# Mutations in a minibinder against an archaeal four helix bundle protein

The target was a four helix bundle protein from Candidatus Bathyarchaeota archaeon.

Target sequence: MPRRPKTRKRKSGYMYFIADGISSRMNIEEIVKVVFSKGESYRRAAYIILEEVKRLAAMSGRTTPTYNITSDEMSEFIKRKFGRRRRSLAYKVLFEFLIPLGMMKYSPDEKRYFLSREFALALKRIGDSYLRWLETA

Starting binder sequence: MTLEEVKEEIFALFEYADEVDAPEELYDLVAEAIREFMQLVKAGEMSDEEIIEKLAKKAEEIKEKLEEVRNQ

A model of the two together, with the target as the first chain:
């Protein structure tokens, strides 16, 4: 008898930060702590994926247009880093969070994952929008 | 059935794969399904109903393979 998946909990809470705690010199561990403020396992998984993609891409010289690895390389390192019982967590973080947030992008034509600038651009657009609201009547 | 529901069915297959300690090949099939889902939704060339039908069929095929692993 097939096991019915458990009812999925709502996506984890919300991004929280104190403005004075944000700087232009934050490393990726500090960045994911902001992004995943209430989800330690998601935070840890996000950190591992982002760092490992960058590391593997750098080692093989695949840095253009951004650091990138093949889908096979992603699968191989997820198996290695997350083991038997945590691979679903890794894939969930990748597909439900990193890609929609614009920290990661998948190219179907190249069958590759790229680290993505879109996360930074989206946050800039939020910031610009807020400043505009402040300046208008 | 909705697009969100078929997406969740595909994500549940990752959890099932963990449960049965599936070979990497089956995780790759689930990842392909979710990547295809995301691409089809983004492209906007296929109706929701067509996307749902296609991906629900793929999810069922993968589920059957996972059942075979569990039964071994």
């Amino acid at each position: 008898m097939p096991r019915r998946p458990k009812t999925r909990k709502r996506k984890s809470g919300y991004m929280y930060f104190i403005a004075d705690g944000i700087s232009s010199r934050m490393n990726i561990e500090e960045i994911v702590k902001v992004v995943f403020s209430k989800g330690e396992s998601y935070r840890r998984a996000a950190y591992i994926i982002l760092e490992e993609v960058k590391r593997l891409a750098a080692m093989s010289g695949r840095t253009t247009p951004t650091y990138n690895i093949t889908s096979d390389e992603m699968s191989e390192f997820i198996k290695r880093k997350f083991g038997r019982r945590r691979r679903s967590l890794a894939y969930k973080v990748l597909f439900e969070f990193l890609i929609p947030l614009g920290m990661m992008k998948y190219s179907p034509d190249e069958k590759r994952y790229f680290l993505s600038r879109e996360f930074a651009l989206a946050l800039k657009r939020i910031g610009d929008s807020y400043l505009r609201w402040l300046e208008t009547a | 059935m909705t697009l969100e529901e078929v997406k969740e069915e595909i994500f549940a297959l990752f959890e099932y794969a963990d449960e049965v300690d599936a070979p990497e090949e089956l995780y790759d099939l689930v990842a392909e399904a979710i990547r295809e889902f995301m691409q089809l939704v983004k492209a906007g060339e296929m109706s929701d109903e067509e996307i749902i039908e296609k991906l629900a069929k793929k999810a069922e095929e993968i589920k059957e393979k996972l059942e075979e692993v569990r039964n071994q």

All structures and effects on binding were computed, and none was tested experimentally.

## 1. D18N

The predicted outcome of D18N was a large loss of binding. Asp18, in binder helix 1, had rested against target Arg85 and hydrogen-bonded to Ser88, including its backbone. Asn18 only grazed this region, and binder Asp21 and Ala22 lost their bonds to target Arg87. Since the two side chains are similar in size, this arginine-rich site probably favored the carboxylate.

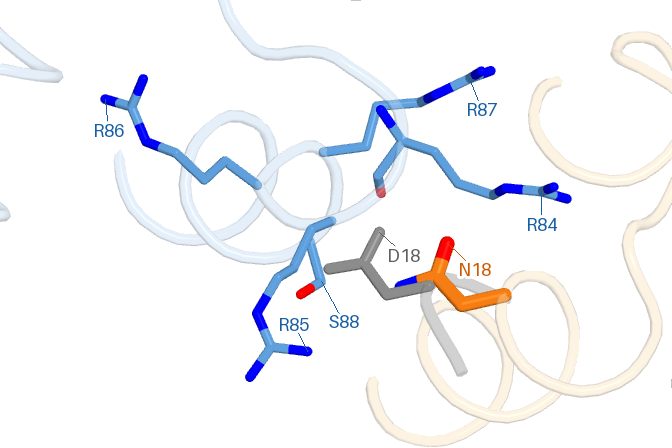
D18N beside target Arg84 to Ser88, with the old side chain gray, the new one orange and target residues blue. The close-ups each come from a single predicted structure, whose polar contacts are dashed; a bond that most other predictions lack is treated as absent in the text.

## 2. D28N and R35Q

Together, D28N and R35Q in helix 2 gave a predicted gain. Asp28 had lain near the like-charged target Asp72, whereas Asn28 hydrogen-bonded to it, plausibly relieving repulsion. Gln35 still touched target Tyr106 but lacked the arginine's hydrogen bonds to Tyr106 and Tyr113. Binder Glu24 gained salt bridges to target Lys79 and Arg87. Neither mutation could be credited alone, and the variant became the working design.

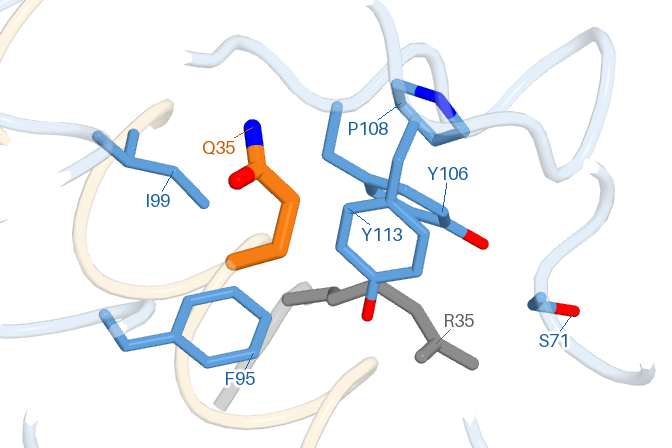
R35Q near target Phe95, Tyr106 and Tyr113.

## 3. E4L

E4L left predicted affinity essentially unchanged. Neither the working design's Glu4 nor the leucine replacing it made lasting contact with the target, which probably explained the tolerance at this helix 1 position. The mutation was not kept.

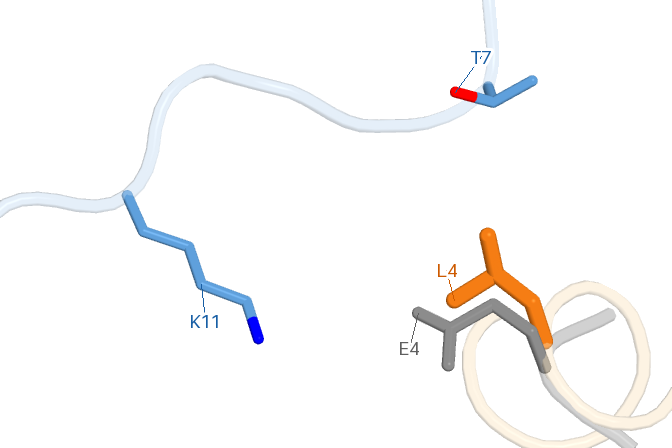
E4L with target Thr7 and Lys11.

## 4. Y27W and E32K

When Y27W and E32K were modeled, the complex was greatly destabilized, and the binder could not be placed reliably. In helix 2, Tyr27 had contacted target Arg87 and Tyr91, while Glu32 had bonded to target Tyr106 and Lys111. A bulkier ring or a positive charge facing Lys111 could have been responsible, but no new contacts could be assessed.

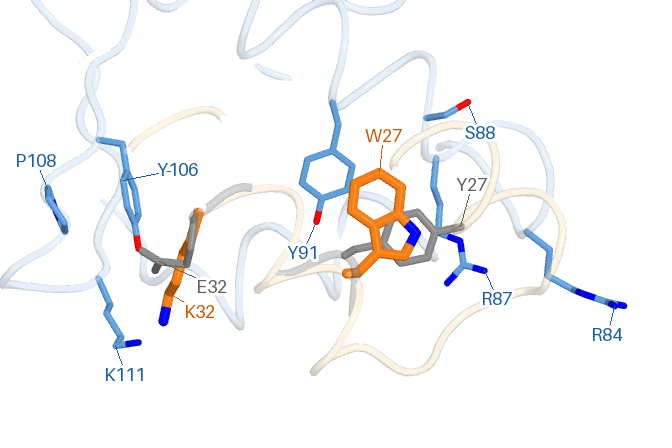
Y27W and E32K laid onto the earlier design's pose, near target Arg87, Tyr91, Tyr106 and Lys111.

## 5. E24H and Q35R

Under E24H and Q35R, predicted affinity fell sharply. His24, in helix 2, touched target Ser75 but lacked the glutamate's salt bridges to Lys79 and Arg87. Arg35 regained contacts with target Phe95 and Tyr113. The binder also moved, breaking the links from its Asn28 to target Asp72 and its Glu32 to target Lys111. The recovered contacts apparently did not offset these losses.

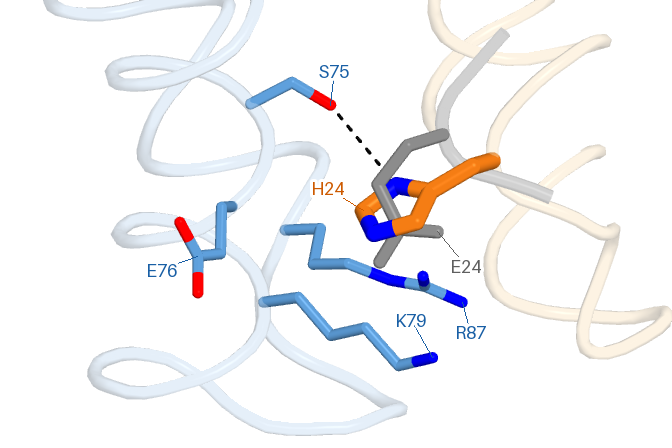
E24H among target Ser75, Glu76, Lys79 and Arg87.

## 6. D21M and E24Q

Making D21M and E24Q lowered predicted binding. Asp21, in the loop between helices 1 and 2, had formed salt bridges with target Arg84 and Arg87, whereas Met21 only brushed Arg84 and Arg85. Gln24 exchanged salt bridges for hydrogen bonds to target Arg87 and Tyr91, and the binder shifted. Removing two acids probably weakened the match to this basic surface.

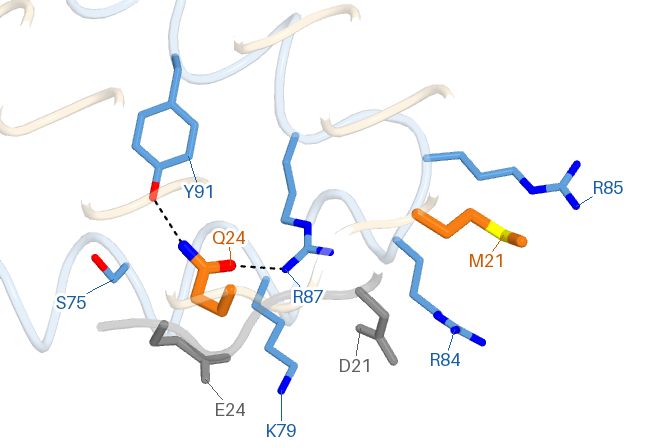
E24Q and D21M near target Lys79, Arg84, Arg87 and Tyr91.

## 7. D21E and E32K

The predicted outcome of D21E with E32K was a large loss of binding. The longer Glu21 kept the salt bridge to target Arg84 but not to Arg87. Lys32 made no persistent contact, forfeiting the bonds to target Tyr106 and Lys111. Both variants carrying E32K fared very poorly, consistent with charge repulsion, although that mutation was never isolated.

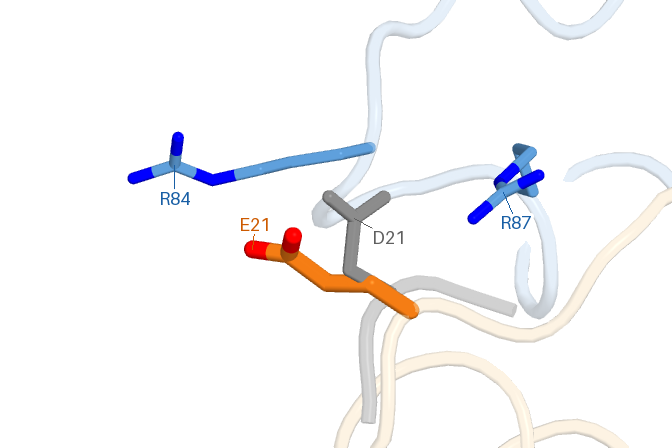
D21E beside target Arg84 and Arg87.

## 8. A31D and Q35R

The computed verdict on A31D with Q35R was a loss. Ala31, in helix 2, had nestled against target Tyr91 and Phe95. In a shifted complex, Asp31 bonded to target Ser75, Arg87 and Tyr91, while Arg35 paired with target Asp72. Binder Phe11 left target Phe95 and Glu96, suggesting that the new polar bonds came at the expense of existing packing.

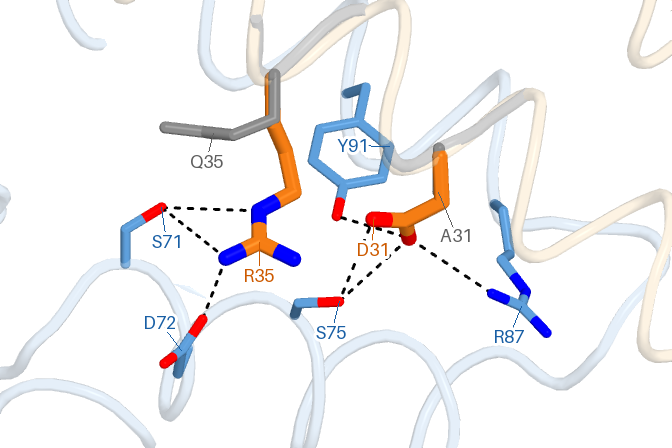
Q35R and A31D near target Asp72, Ser75, Arg87 and Tyr91, with the old binder laid onto the new pose.

## 9. K7D and Y27I

K7D and Y27I greatly lowered predicted affinity. In helix 1, Asp7 formed a salt bridge to target Arg8, where Lys7 had had no regular partner. Ile27 still touched target Arg87 and Tyr91 but lacked the tyrosine's hydrogen bond to Arg87. Losing the aromatic ring and its hydroxyl may have mattered, though the contacts did not fully explain so large a decline.

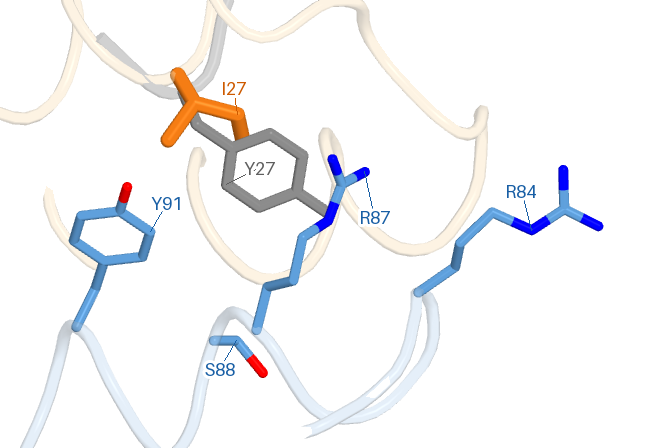
Y27I near target Arg87, Ser88 and Tyr91.

## 10. E8H and D18Y

When E8H and D18Y were modeled, the complex was strongly destabilized and no dependable arrangement emerged. E8H removed a helix 1 acid near the like-charged target Glu96. D18Y put a bulky ring where aspartate had hydrogen-bonded to the backbone of target Arg87 and Ser88. Given the D18N result, position 18 was the likelier cause.

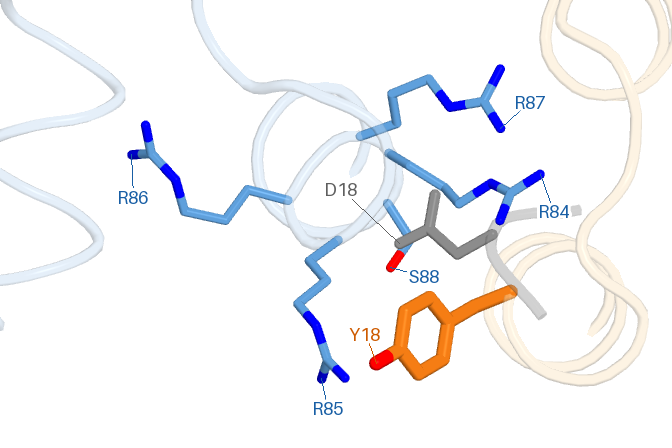
D18Y beside target Arg84 to Ser88.

## 11. E4Q and M38W

Under E4Q and M38W, predicted affinity went down. Position 4 still had no consistent target contact. Met38, in helix 2, had lain against target Ile99 and Pro100, whereas Trp38 only skimmed Phe95. Binder Asn28 also lost its bond to target Asp72. Since position 4 had tolerated leucine, a poorly fitting tryptophan was the more plausible explanation.

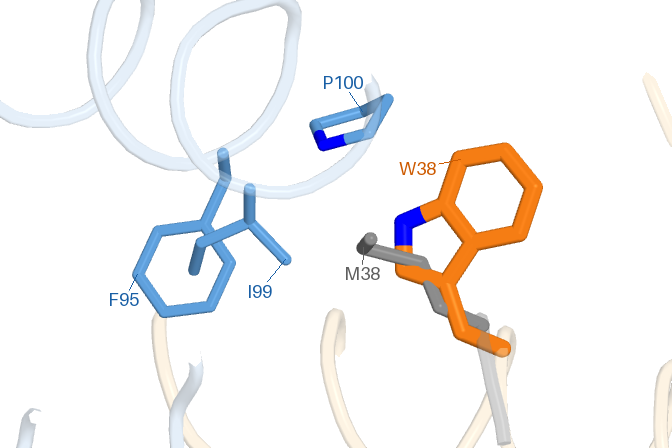
M38W near target Phe95, Ile99 and Pro100.

## 12. A31L

Making A31L reduced predicted binding sharply. Leucine touched target Tyr91 and Phe95, as alanine had, but the binder was displaced and its Asp21 and Ala22 lost their bonds to target Arg87. The site appeared to have little room for a larger side chain, even a hydrophobic one.

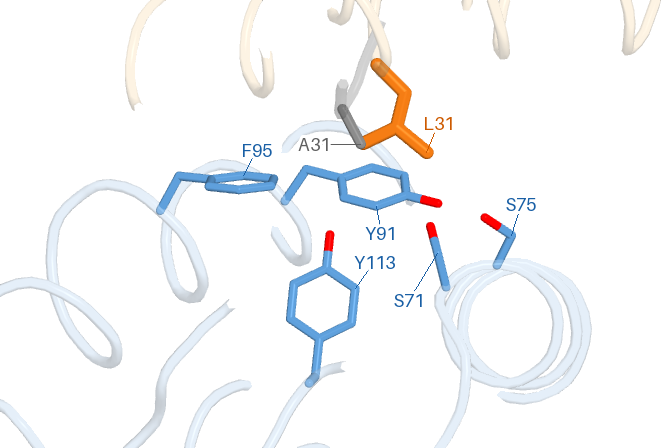
A31L among target Ser75, Tyr91 and Phe95.

## 13. E24Q and Q35R

The predicted outcome of E24Q with Q35R was no real change. Gln24 replaced salt bridges with hydrogen bonds to target Arg87 and Tyr91, and Arg35 added contacts with target Phe95 and Tyr113. These perhaps offset the bonds that binder Asp21, Tyr27 and Asn28 lost as the complex shifted.

The variant was not kept, but it differed from variant 5 only at position 24, so glutamine suited that site much better than histidine alongside Arg35. It also suggested that D21M had contributed to the loss in variant 6.

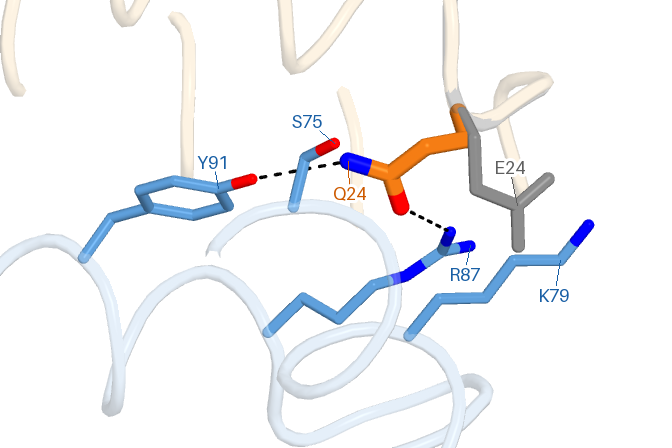
E24Q near target Lys79, Arg87 and Tyr91, with the old binder laid onto the new pose.

## 14. E32D

The computed verdict on E32D was a gain, and this variant became the working design. Asp32 kept the hydrogen bond to target Tyr106 and the salt bridge to Lys111, with less packing against Tyr106. Binder Glu24 lost its salt bridge to target Arg87. The contacts did not explain the gain, although a shorter side chain may give up less flexibility on binding.

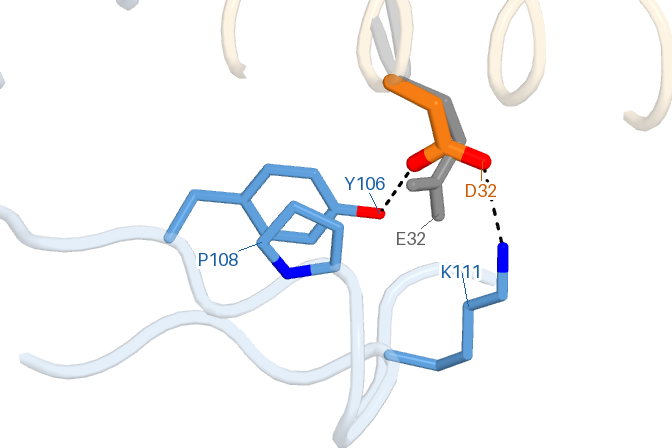
E32D beside target Tyr106, Pro108 and Lys111.

## 15. M38R

M38R left predicted affinity about the same and was not kept. In the updated working design, Met38 only grazed target Phe95 and Ile99, and Arg38 made similarly light contact. This peripheral site seemed to accept a flexible side chain even when charged.

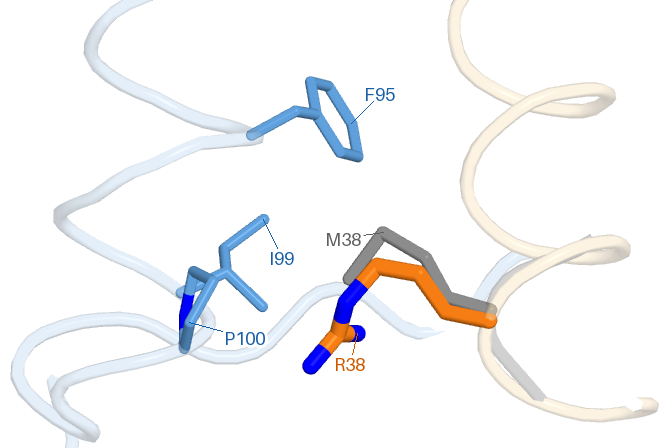
M38R near target Phe95, Ile99 and Pro100.

## 16. D18I

When D18I was modeled, the complex was severely destabilized. Ile18 touched target Arg84 and Arg87, but its side chain could not reproduce the aspartate's hydrogen bonds to Arg87 and Ser88. The binder shifted and, as with D18N, its Asp21 and Ala22 lost their bonds to Arg87. Asp18 thus appeared to anchor the neighboring loop.

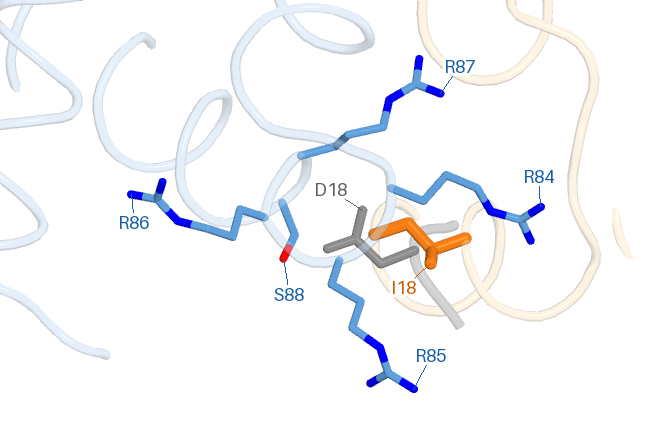
D18I beside target Arg84 to Ser88.

## Final design and target preferences

The best design was variant 14, carrying D28N, E32D and R35Q. Its interface was modeled with confidence, and its predicted binding was far better than that of the starting binder.

Final binder sequence: MTLEEVKEEIFALFEYADEVDAPEELYNLVADAIQEFMQLVKAGEMSDEEIIEKLAKKAEEIKEKLEEVRNQ

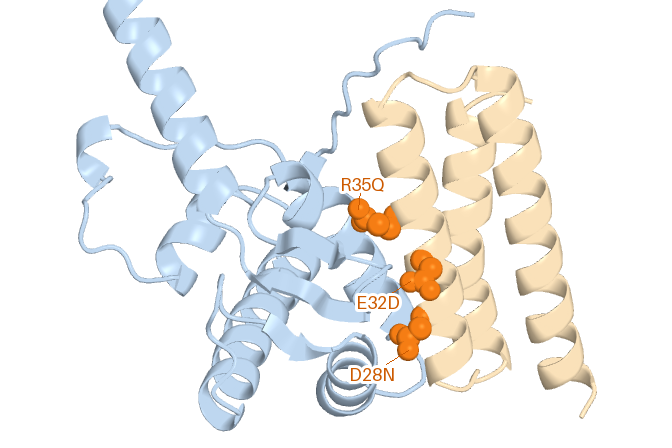
The final complex, with the target pale blue, the binder pale orange and side chains differing from the start shown as orange spheres.

The predictions favored acidic binder residues facing the target's basic stretch from Arg84 to Arg87. Asp18 was the clearest requirement, as every replacement tried was highly unfavorable. Asp21 and Tyr27 also appeared worth retaining, although they were changed only in pairs. Position 24 worked as glutamate, or as glutamine alongside Arg35.

Around target Tyr91 and Phe95, the models favored a small Ala31, with binder Phe11, Phe14 and Ile34 supplying hydrophobic contacts that were never varied. Neutral Asn28 opposite target Asp72 was favored in combination with Gln35, and aspartate was the best residue tried at position 32, facing target Tyr106 and Lys111.

Position 4 tolerated leucine and position 38 tolerated arginine. The predictions argued against losing the carboxylate at 18, enlarging residue 31 or placing histidine at 24 and, less directly, against lysine at 32 or tryptophan at 38.